Changing a nanobody against a bacterial response regulator domain

The target is a response regulatory domain-containing protein from Alphaproteobacteria. The site spans helices, strands and loops, and combines a hydrophobic patch with several positively charged side chains.

Target sequence: MQIGVERSKAVDQRRVFVVDDDEITRAALQFMLHDKIETHELATPEEAFAGGVDGLKPHVALLGASFLKLKGPTLIGEFAAHFPDVRILIVCDKHDWPTAVEGIKAGAQGALLKPLTLEAVRKKVDTILRRCGAPPIVQRSVRK

Starting nanobody (VHH): EVQLVESGGGLVQAGGSLRLSCVASGISLEGHMLAWYRQPPGNERDWVATIYDDKTKYADSVKGRFTVSRDNAKNTLYLQMNSLEPEDTATYYCWDNDALIWGQGTLVTVSS

Co-folded model of the target and the binder:
């Protein structure tokens, strides 16, 4: 059972940015996550970089694959530069998985492949939130 | 408990071949997007190959020499490595995108 004071402070440090140009996908992801974790919708990477959420920093970014197609995989580095320690999941149509591979090569932690389901989205976000830093190469402490 | 366990690494001479295996337990690999990555000594992790929905993609440096495949009955992902070069020396990791887990890695050393 969680201890309220310590758990409340830990939850306050955790945020998800949903950065996707598709309004329907953005709204679906917000709906799936909003009662579990503070979740903010942004229509473009530029909006996120310009402090579009009053200087708040995300712990996880759900990034639409269309932005990788448009801007290239260097976008992943831009997110890391603006938001140190952010973990990135690429949101991608099932049939466009090569775009997600490019994002993962560039440093994203994985992908959410459409069609999205409540269970899959929550499970992946929970999984990525439980991990500290980069993917689990043995150089970092594993948190329980 | 869910884990991926790589095996098949070792010392091999340049021009040789090696087959890596990645056995999953606690989950089924069927239908998952799966990949191999490698980390050369003193360098960053590099992508090697991905398999999803019976389609494959390879890094340019290994195309034509490496083949990724899976055997759903054995719940195993494979990497067949042919015409090995000293530059292929690395710790090789398997990755499951659906479970967001890495294996512990298997070392491949290619001597000239």
């Amino acid at each position: 059972m969680q201890i309220g004071v310590e758990r409340s402070k830990a939850v306050d440090q955790r945020r998800v940015f949903v950065v996707d140009d598709d309004e329907i996908t953005r709204a679906a992801l917000q709906f799936m996550l909003h009662d579990k974790i503070e979740t903010h919708e942004l229509a473009t990477p530029e909006e996120a970089f310009a402090g579009g959420v009053d200087g708040l920093k995300p712990h996880v970014a759900l990034l639409g694959a269309s932005f990788l197609k448009l801007k290239g995989p260097t976008l992943i580095g831009e997110f890391a530069a603006h938001f140190p320690d952010v973990r990135i999941l690429i949101v991608c149509d099932k049939h466009d998985w090569p775009t997600a591979v490019e994002g993962i090569k560039a440093g994203a932690q994985g992908a959410l492949l459409k069609p999205l389901t409540l269970e899959a989205v929550r499970k992946k976000v929970d999984t990525i939130l439980r991990r500290c830093g980069a993917p689990p190469i043995v150089q970092r402490s594993v948190r329980k | 408990e869910v884990q991926l366990v790589e095996s098949g690494g070792g010392l091999v001479q340049a021009g040789g071949s090696l087959r890596l295996s990645c056995v999953a337990s606690g989950i089924s690999l069927e239908g998952h997007m799966l990949a191999w990555y490698r980390q050369p000594p003193g360098n960053e992790r590099d992508w090697v190959a991905t398999i999803y929905d019976d389609k494959t993609k390879y890094a340019d440096s290994v195309k034509g020499r490496f083949t990724v495949s899976r055997d759903n009955a054995k719940n195993t992902l494979y990497l067949q490595m042919n015409s090995l070069e000293p530059e292929d020396t690395a710790t090789y990791y398997c990755w499951d995108n659906d479970a967001l887990i890495w294996g512990q890695g298997t070392l491949v050393t290619v001597s000239s």

Numbering runs sequentially along each chain and follows no antibody scheme. However plausible they look, the structures and binding effects here are all computed, and none is measured.

At the start, the binder's Met33 (CDR1), Thr50 and Lys57 (both CDR2) gather around target Trp97, while framework Trp47 rests against target Val101. CDR3 reaches target Ala111, Lys124 and Arg131. Each round changes the best design so far, which I call the incumbent.

1. Predicted binding deteriorates sharply after changing asparagine 97 to arginine. In CDR3, Asn97 lies against target Ala111 and hydrogen bonds to its backbone, while its own backbone bonds to target Lys124. With arginine, the binder cannot be placed reliably, so there are no new contacts to read. A short amide suits a close approach to a strand's backbone, and a long, charged side chain probably cannot reproduce that fit. Asn97 stays.

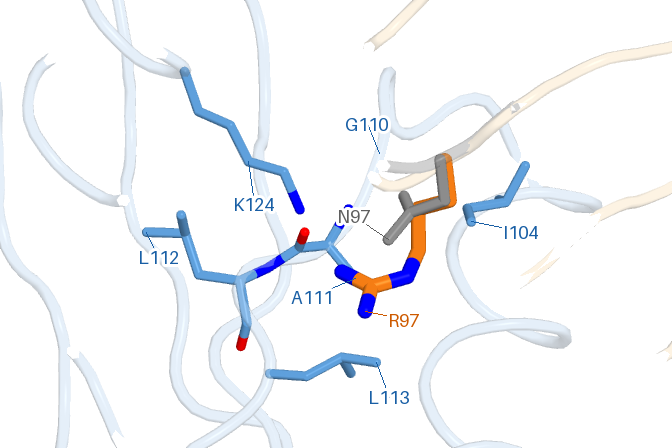
Asparagine 97 (gray) to arginine (orange), with the variant laid onto the earlier pose and target residues including Ala111 and Lys124 in blue. In every panel, a dashed line is a polar contact in that particular model; the text follows the consensus of the predictions, so the two can differ.

2. For tyrosine 52 to leucine, the model expects binding to hold about level. This CDR2 tyrosine touches target Lys94 and Leu113, whereas leucine keeps Lys94 and trades Leu113 for target Trp97. One hydrophobic contact seems to substitute for another, suggesting that the ring and hydroxyl are dispensable. With nothing gained, the incumbent keeps Tyr52.

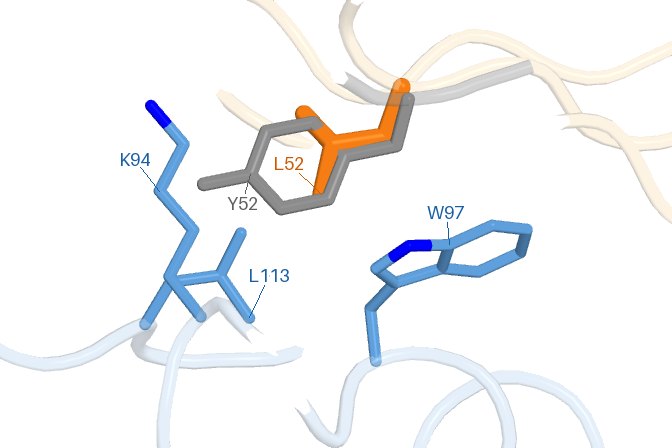
Tyrosine 52 to leucine, beside target Lys94, Trp97 and Leu113.

3. The isoleucine 101 to arginine variant's predicted affinity rises above the incumbent's. Ile101 in CDR3 only grazes target Arg131, and the new arginine lies against it more fully, bringing like charges together. Arginines can stack their flat guanidinium groups, so added contact might offset the repulsion, but the contacts do not clearly explain the gain. Arg101 is carried forward.

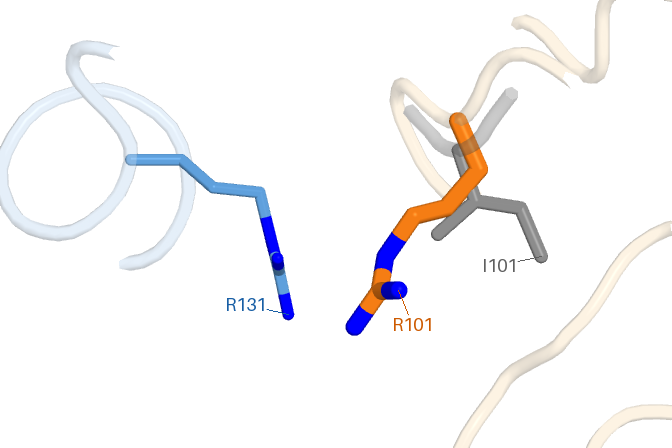
Isoleucine 101 to arginine, beside target Arg131.

4. The binder bearing asparagine 97 to phenylalanine and arginine 101 to isoleucine is predicted to stick far less well than the incumbent. Beforehand, Asn97 bonds to target Ala111 and Lys124, and Arg101 meets target Arg131. Afterwards, no dependable arrangement emerges. Phenylalanine is the likelier cause, since its side chain cannot replace the amide's hydrogen bond and the starting design docks with Ile101 in place. Neither change is kept.

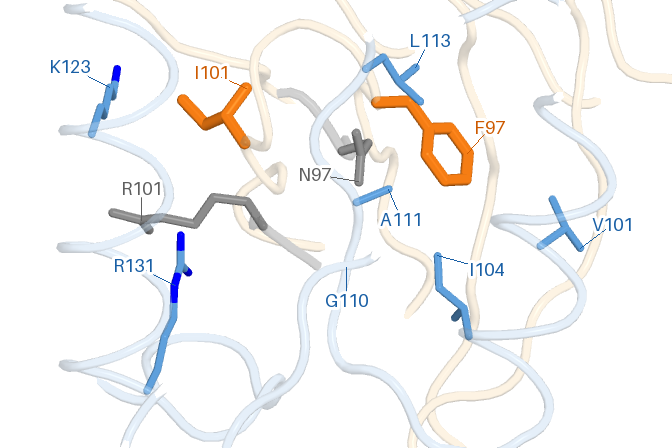
Asparagine 97 to phenylalanine and arginine 101 to isoleucine, with target residues including Ile104, Ala111 and Arg131.

5. Histidine 32 to arginine with leucine 100 to isoleucine: modelled binding improves over the incumbent. Position 32 in CDR1 has no lasting target contact with either side chain. In CDR3, Leu100 sits against target Leu89, Lys124 and Thr127, while Ile100 meets Lys124 and Ile128 and bonds through its backbone to target Arg131. Branching closer to the backbone may seat the loop better, although the starting design makes those contacts with leucine too. Neither change can be credited alone, and both are carried forward.

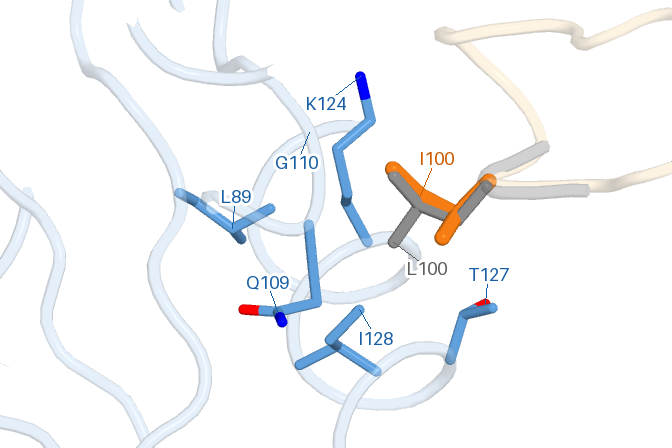
Leucine 100 to isoleucine, among target residues including Leu89, Lys124, Thr127 and Ile128.

6. After methionine 33 to histidine and alanine 99 to tryptophan, computed binding deteriorates badly. The binder's Met33 lies against target Trp97 and Leu113, and Ala99 in CDR3 just brushes target Thr127 and Arg131. The variant finds no trustworthy placement. Histidine may be too polar and rigid to replace methionine on a greasy surface, or tryptophan may be too bulky for the loop. The round cannot separate these possibilities, and both changes are dropped.

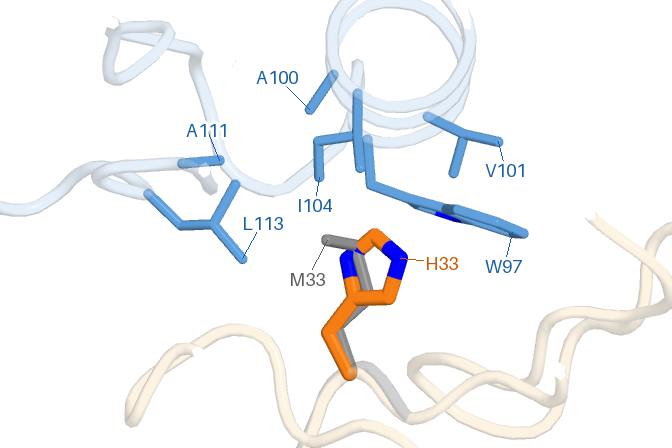
Methionine 33 to histidine, with the variant laid onto the earlier pose near target Trp97, Val101 and Leu113.

7. For aspartate 53 to asparagine with lysine 55 to arginine, the model expects binding to fall steeply. Both sit in CDR2. Position 53 has no persistent target contact before or after, and Arg55 rests on target Trp97, which Lys55 only skims. These contacts do not explain the loss. Removing a negative charge near a lysine-bearing surface, or disturbing the loop's shape, might contribute. The incumbent stands.

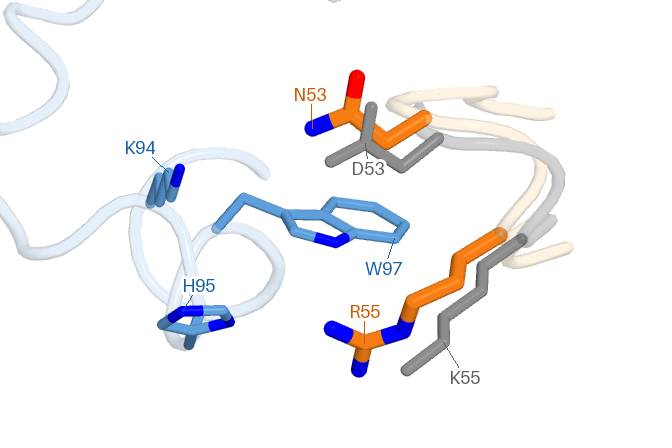
Aspartate 53 to asparagine and lysine 55 to arginine, near target Lys94, His95 and Trp97.

8. With lysine 57 to leucine, predicted affinity climbs above the incumbent's. Lys57 in CDR2 contacts target Trp97 and Pro98, and leucine keeps Trp97 while reaching target Val101, one helical turn along. A branched hydrocarbon plausibly fits this nonpolar helix face better than a flexible chain with a charged tip that needs water. This is a single change, so the gain belongs to it, and Leu57 is carried forward.

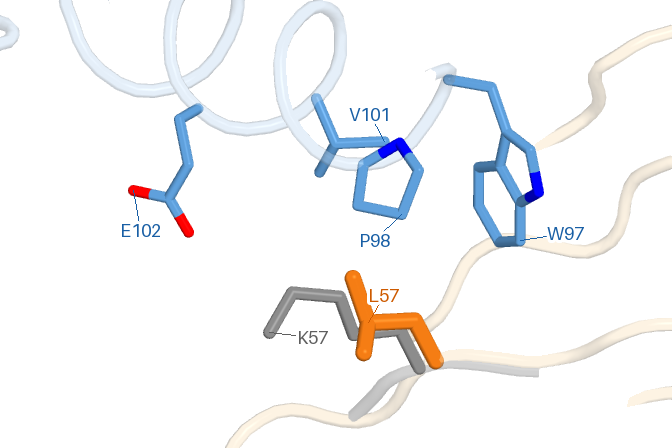
Lysine 57 to leucine, beside target Trp97, Pro98, Val101 and Glu102.

9. Given tyrosine 52 to leucine, the updated binder is expected to stick about as well as the incumbent. Tyr52 now touches target Lys94, Trp97 and Leu113, and leucine lets go of Leu113. Elsewhere, binder Asp53 gains a salt bridge to target Lys94, and framework Trp102 meets target Pro135. These gains may balance the loss. As in round 2, leucine is tolerated but Tyr52 stays.

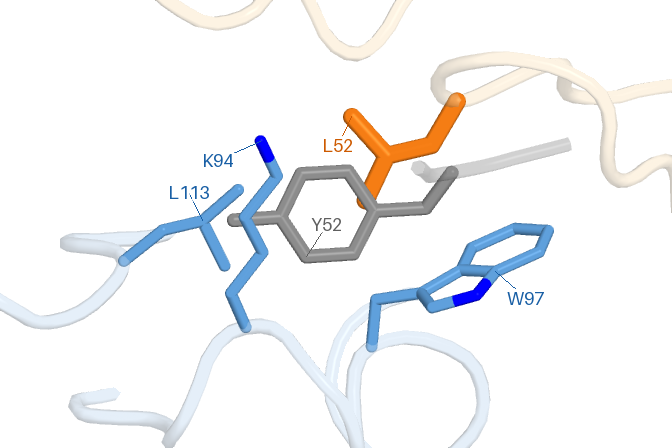
Tyrosine 52 to leucine, with target Lys94, Trp97 and Leu113.

10. Asparagine 97 to phenylalanine, this time alone: predicted binding drops far below the incumbent's. The model no longer settles on a complex, so the hydrogen bonds to target Ala111 and Lys124 have no identifiable replacement. This supports the suspicion from round 4, since phenylalanine is enough to do the damage. Nearby hydrophobic residues apparently do not make this a good place for a ring. The change is rejected.

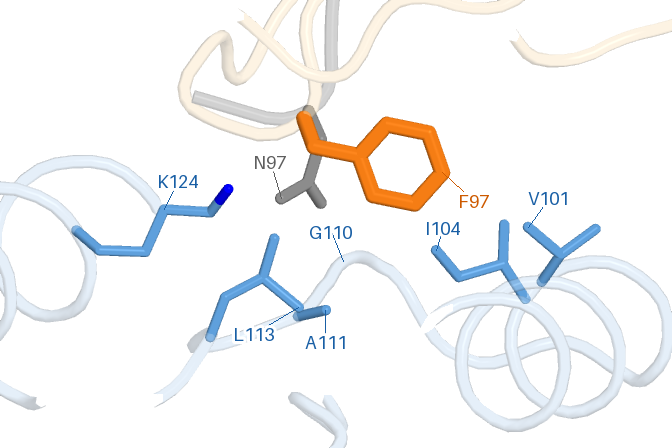
Asparagine 97 to phenylalanine, among target residues including Ile104, Ala111, Leu113 and Lys124.

11. Modelled binding remains comparable after changing arginine 101 to isoleucine. The reversal removes a positive charge close to target Arg131 and leaves only a glancing contact there. Set beside round 3, this suggests that arginine's advantage depends on context, perhaps on the neighbouring binder position 100, which has changed since then. The incumbent keeps Arg101.

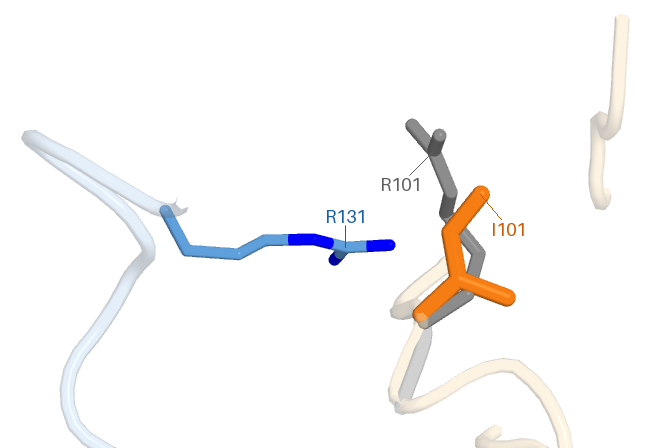
Arginine 101 to isoleucine near target Arg131, with the old binder laid onto the new pose.

12. For leucine 57 to threonine with alanine 99 to valine, the model expects a large fall in binding. Thr57 still touches target Trp97 but loses target Val101, and Val99 lacks alanine's faint contacts with target Thr127 and Arg131. A shorter, more polar residue at 57 probably covers the helix less well, in keeping with round 8. Valine could also strain CDR3, so the blame stays unassigned. Both changes are discarded.

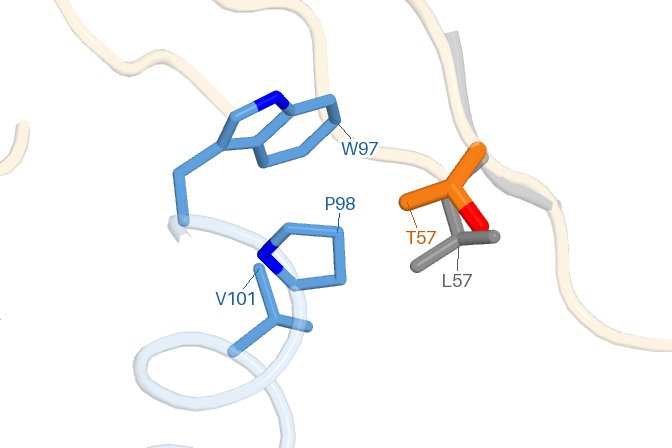
Leucine 57 to threonine, beside target Trp97, Pro98 and Val101.

13. The tryptophan 95 to valine variant's computed affinity sinks far below the incumbent's. Trp95, at the base of CDR3, lies against target Ile104 and Gly110, and with valine the binder's position becomes uncertain. A broad indole can reach both the helix and the strand, where glycine leaves the backbone accessible. Valine is probably too small to fill that space, and may also support the loop less well. Trp95 stays.

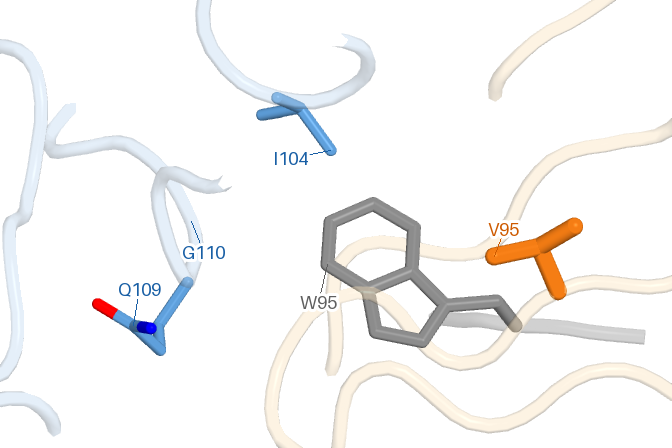
Tryptophan 95 to valine, beside target Ile104, Gln109 and Gly110.

14. The binder bearing asparagine 97 to tyrosine is predicted to hold the target far more weakly than the incumbent does. The close fit of Asn97 against target Ala111 and Lys124 again gives way to an unresolved complex. Tyrosine can hydrogen bond, but its hydroxyl sits at the far end of a large ring. Taken with arginine and phenylalanine, this suggests that the position needs a small side chain with suitable bonding geometry. Asn97 is retained.

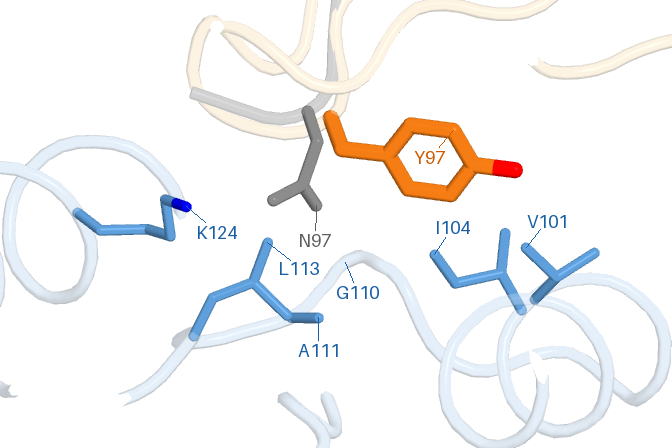
Asparagine 97 to tyrosine, with the variant laid onto the earlier pose near target Gly110, Ala111 and Lys124.

15. Lysine 55 to valine with threonine 56 to valine: predicted binding holds about steady against the incumbent. Both original CDR2 residues lightly touch target Trp97. Val55 makes fuller contact with it, while Val56 has no consistent contact. These positions may be peripheral, or their effects may cancel. Neither change is adopted.

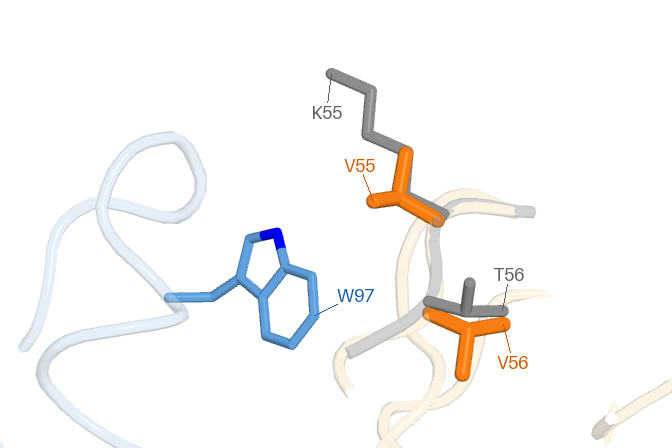
Lysine 55 to valine and threonine 56 to valine near target Trp97, with the old binder laid onto the new pose.

The best design overall is the incumbent from round 8, which carries histidine 32 to arginine, lysine 57 to leucine, leucine 100 to isoleucine and isoleucine 101 to arginine. It is predicted to bind far better than the start, and its interface is modelled with confidence.

Final sequence: EVQLVESGGGLVQAGGSLRLSCVASGISLEGRMLAWYRQPPGNERDWVATIYDDKTLYADSVKGRFTVSRDNAKNTLYLQMNSLEPEDTATYYCWDNDAIRWGQGTLVTVSS

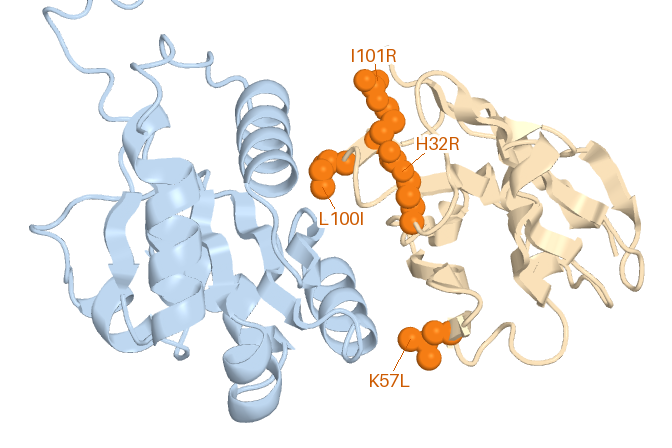
The whole final complex, with the target pale blue, the binder pale orange and the side chains that differ from the start as orange spheres.

So what does this target want? The predictions favor hydrophobic cover over its Trp97, Val101 and Leu113, supplied by the binder's Met33, Trp47, Thr50, Tyr52 and Leu57. Leucine is preferred to lysine at 57, while 52 accepts tyrosine or leucine. In CDR3, they favor a large aromatic at 95 against target Ile104 and Gly110, and a compact asparagine at 97 bonded to the backbone of target Ala111.

Further along that loop, binder Asp98 forms a salt bridge with target Lys124, though no round tests it. Ile100 also meets that lysine and bonds through its backbone to target Arg131, but its predicted benefit is seen only together with binder Arg32. Arginine at binder position 101 helps in one setting and is dispensable in another.

The predictions argue most clearly against bulky replacements for the binder's Asn97 and against shrinking its Trp95. They also disfavor His33 with Trp99, Thr57 with Val99, and Asn53 with Arg55. Since those come only as pairs, the cautious choice is to keep the binder's Met33, Asp53, Leu57 and small Ala99.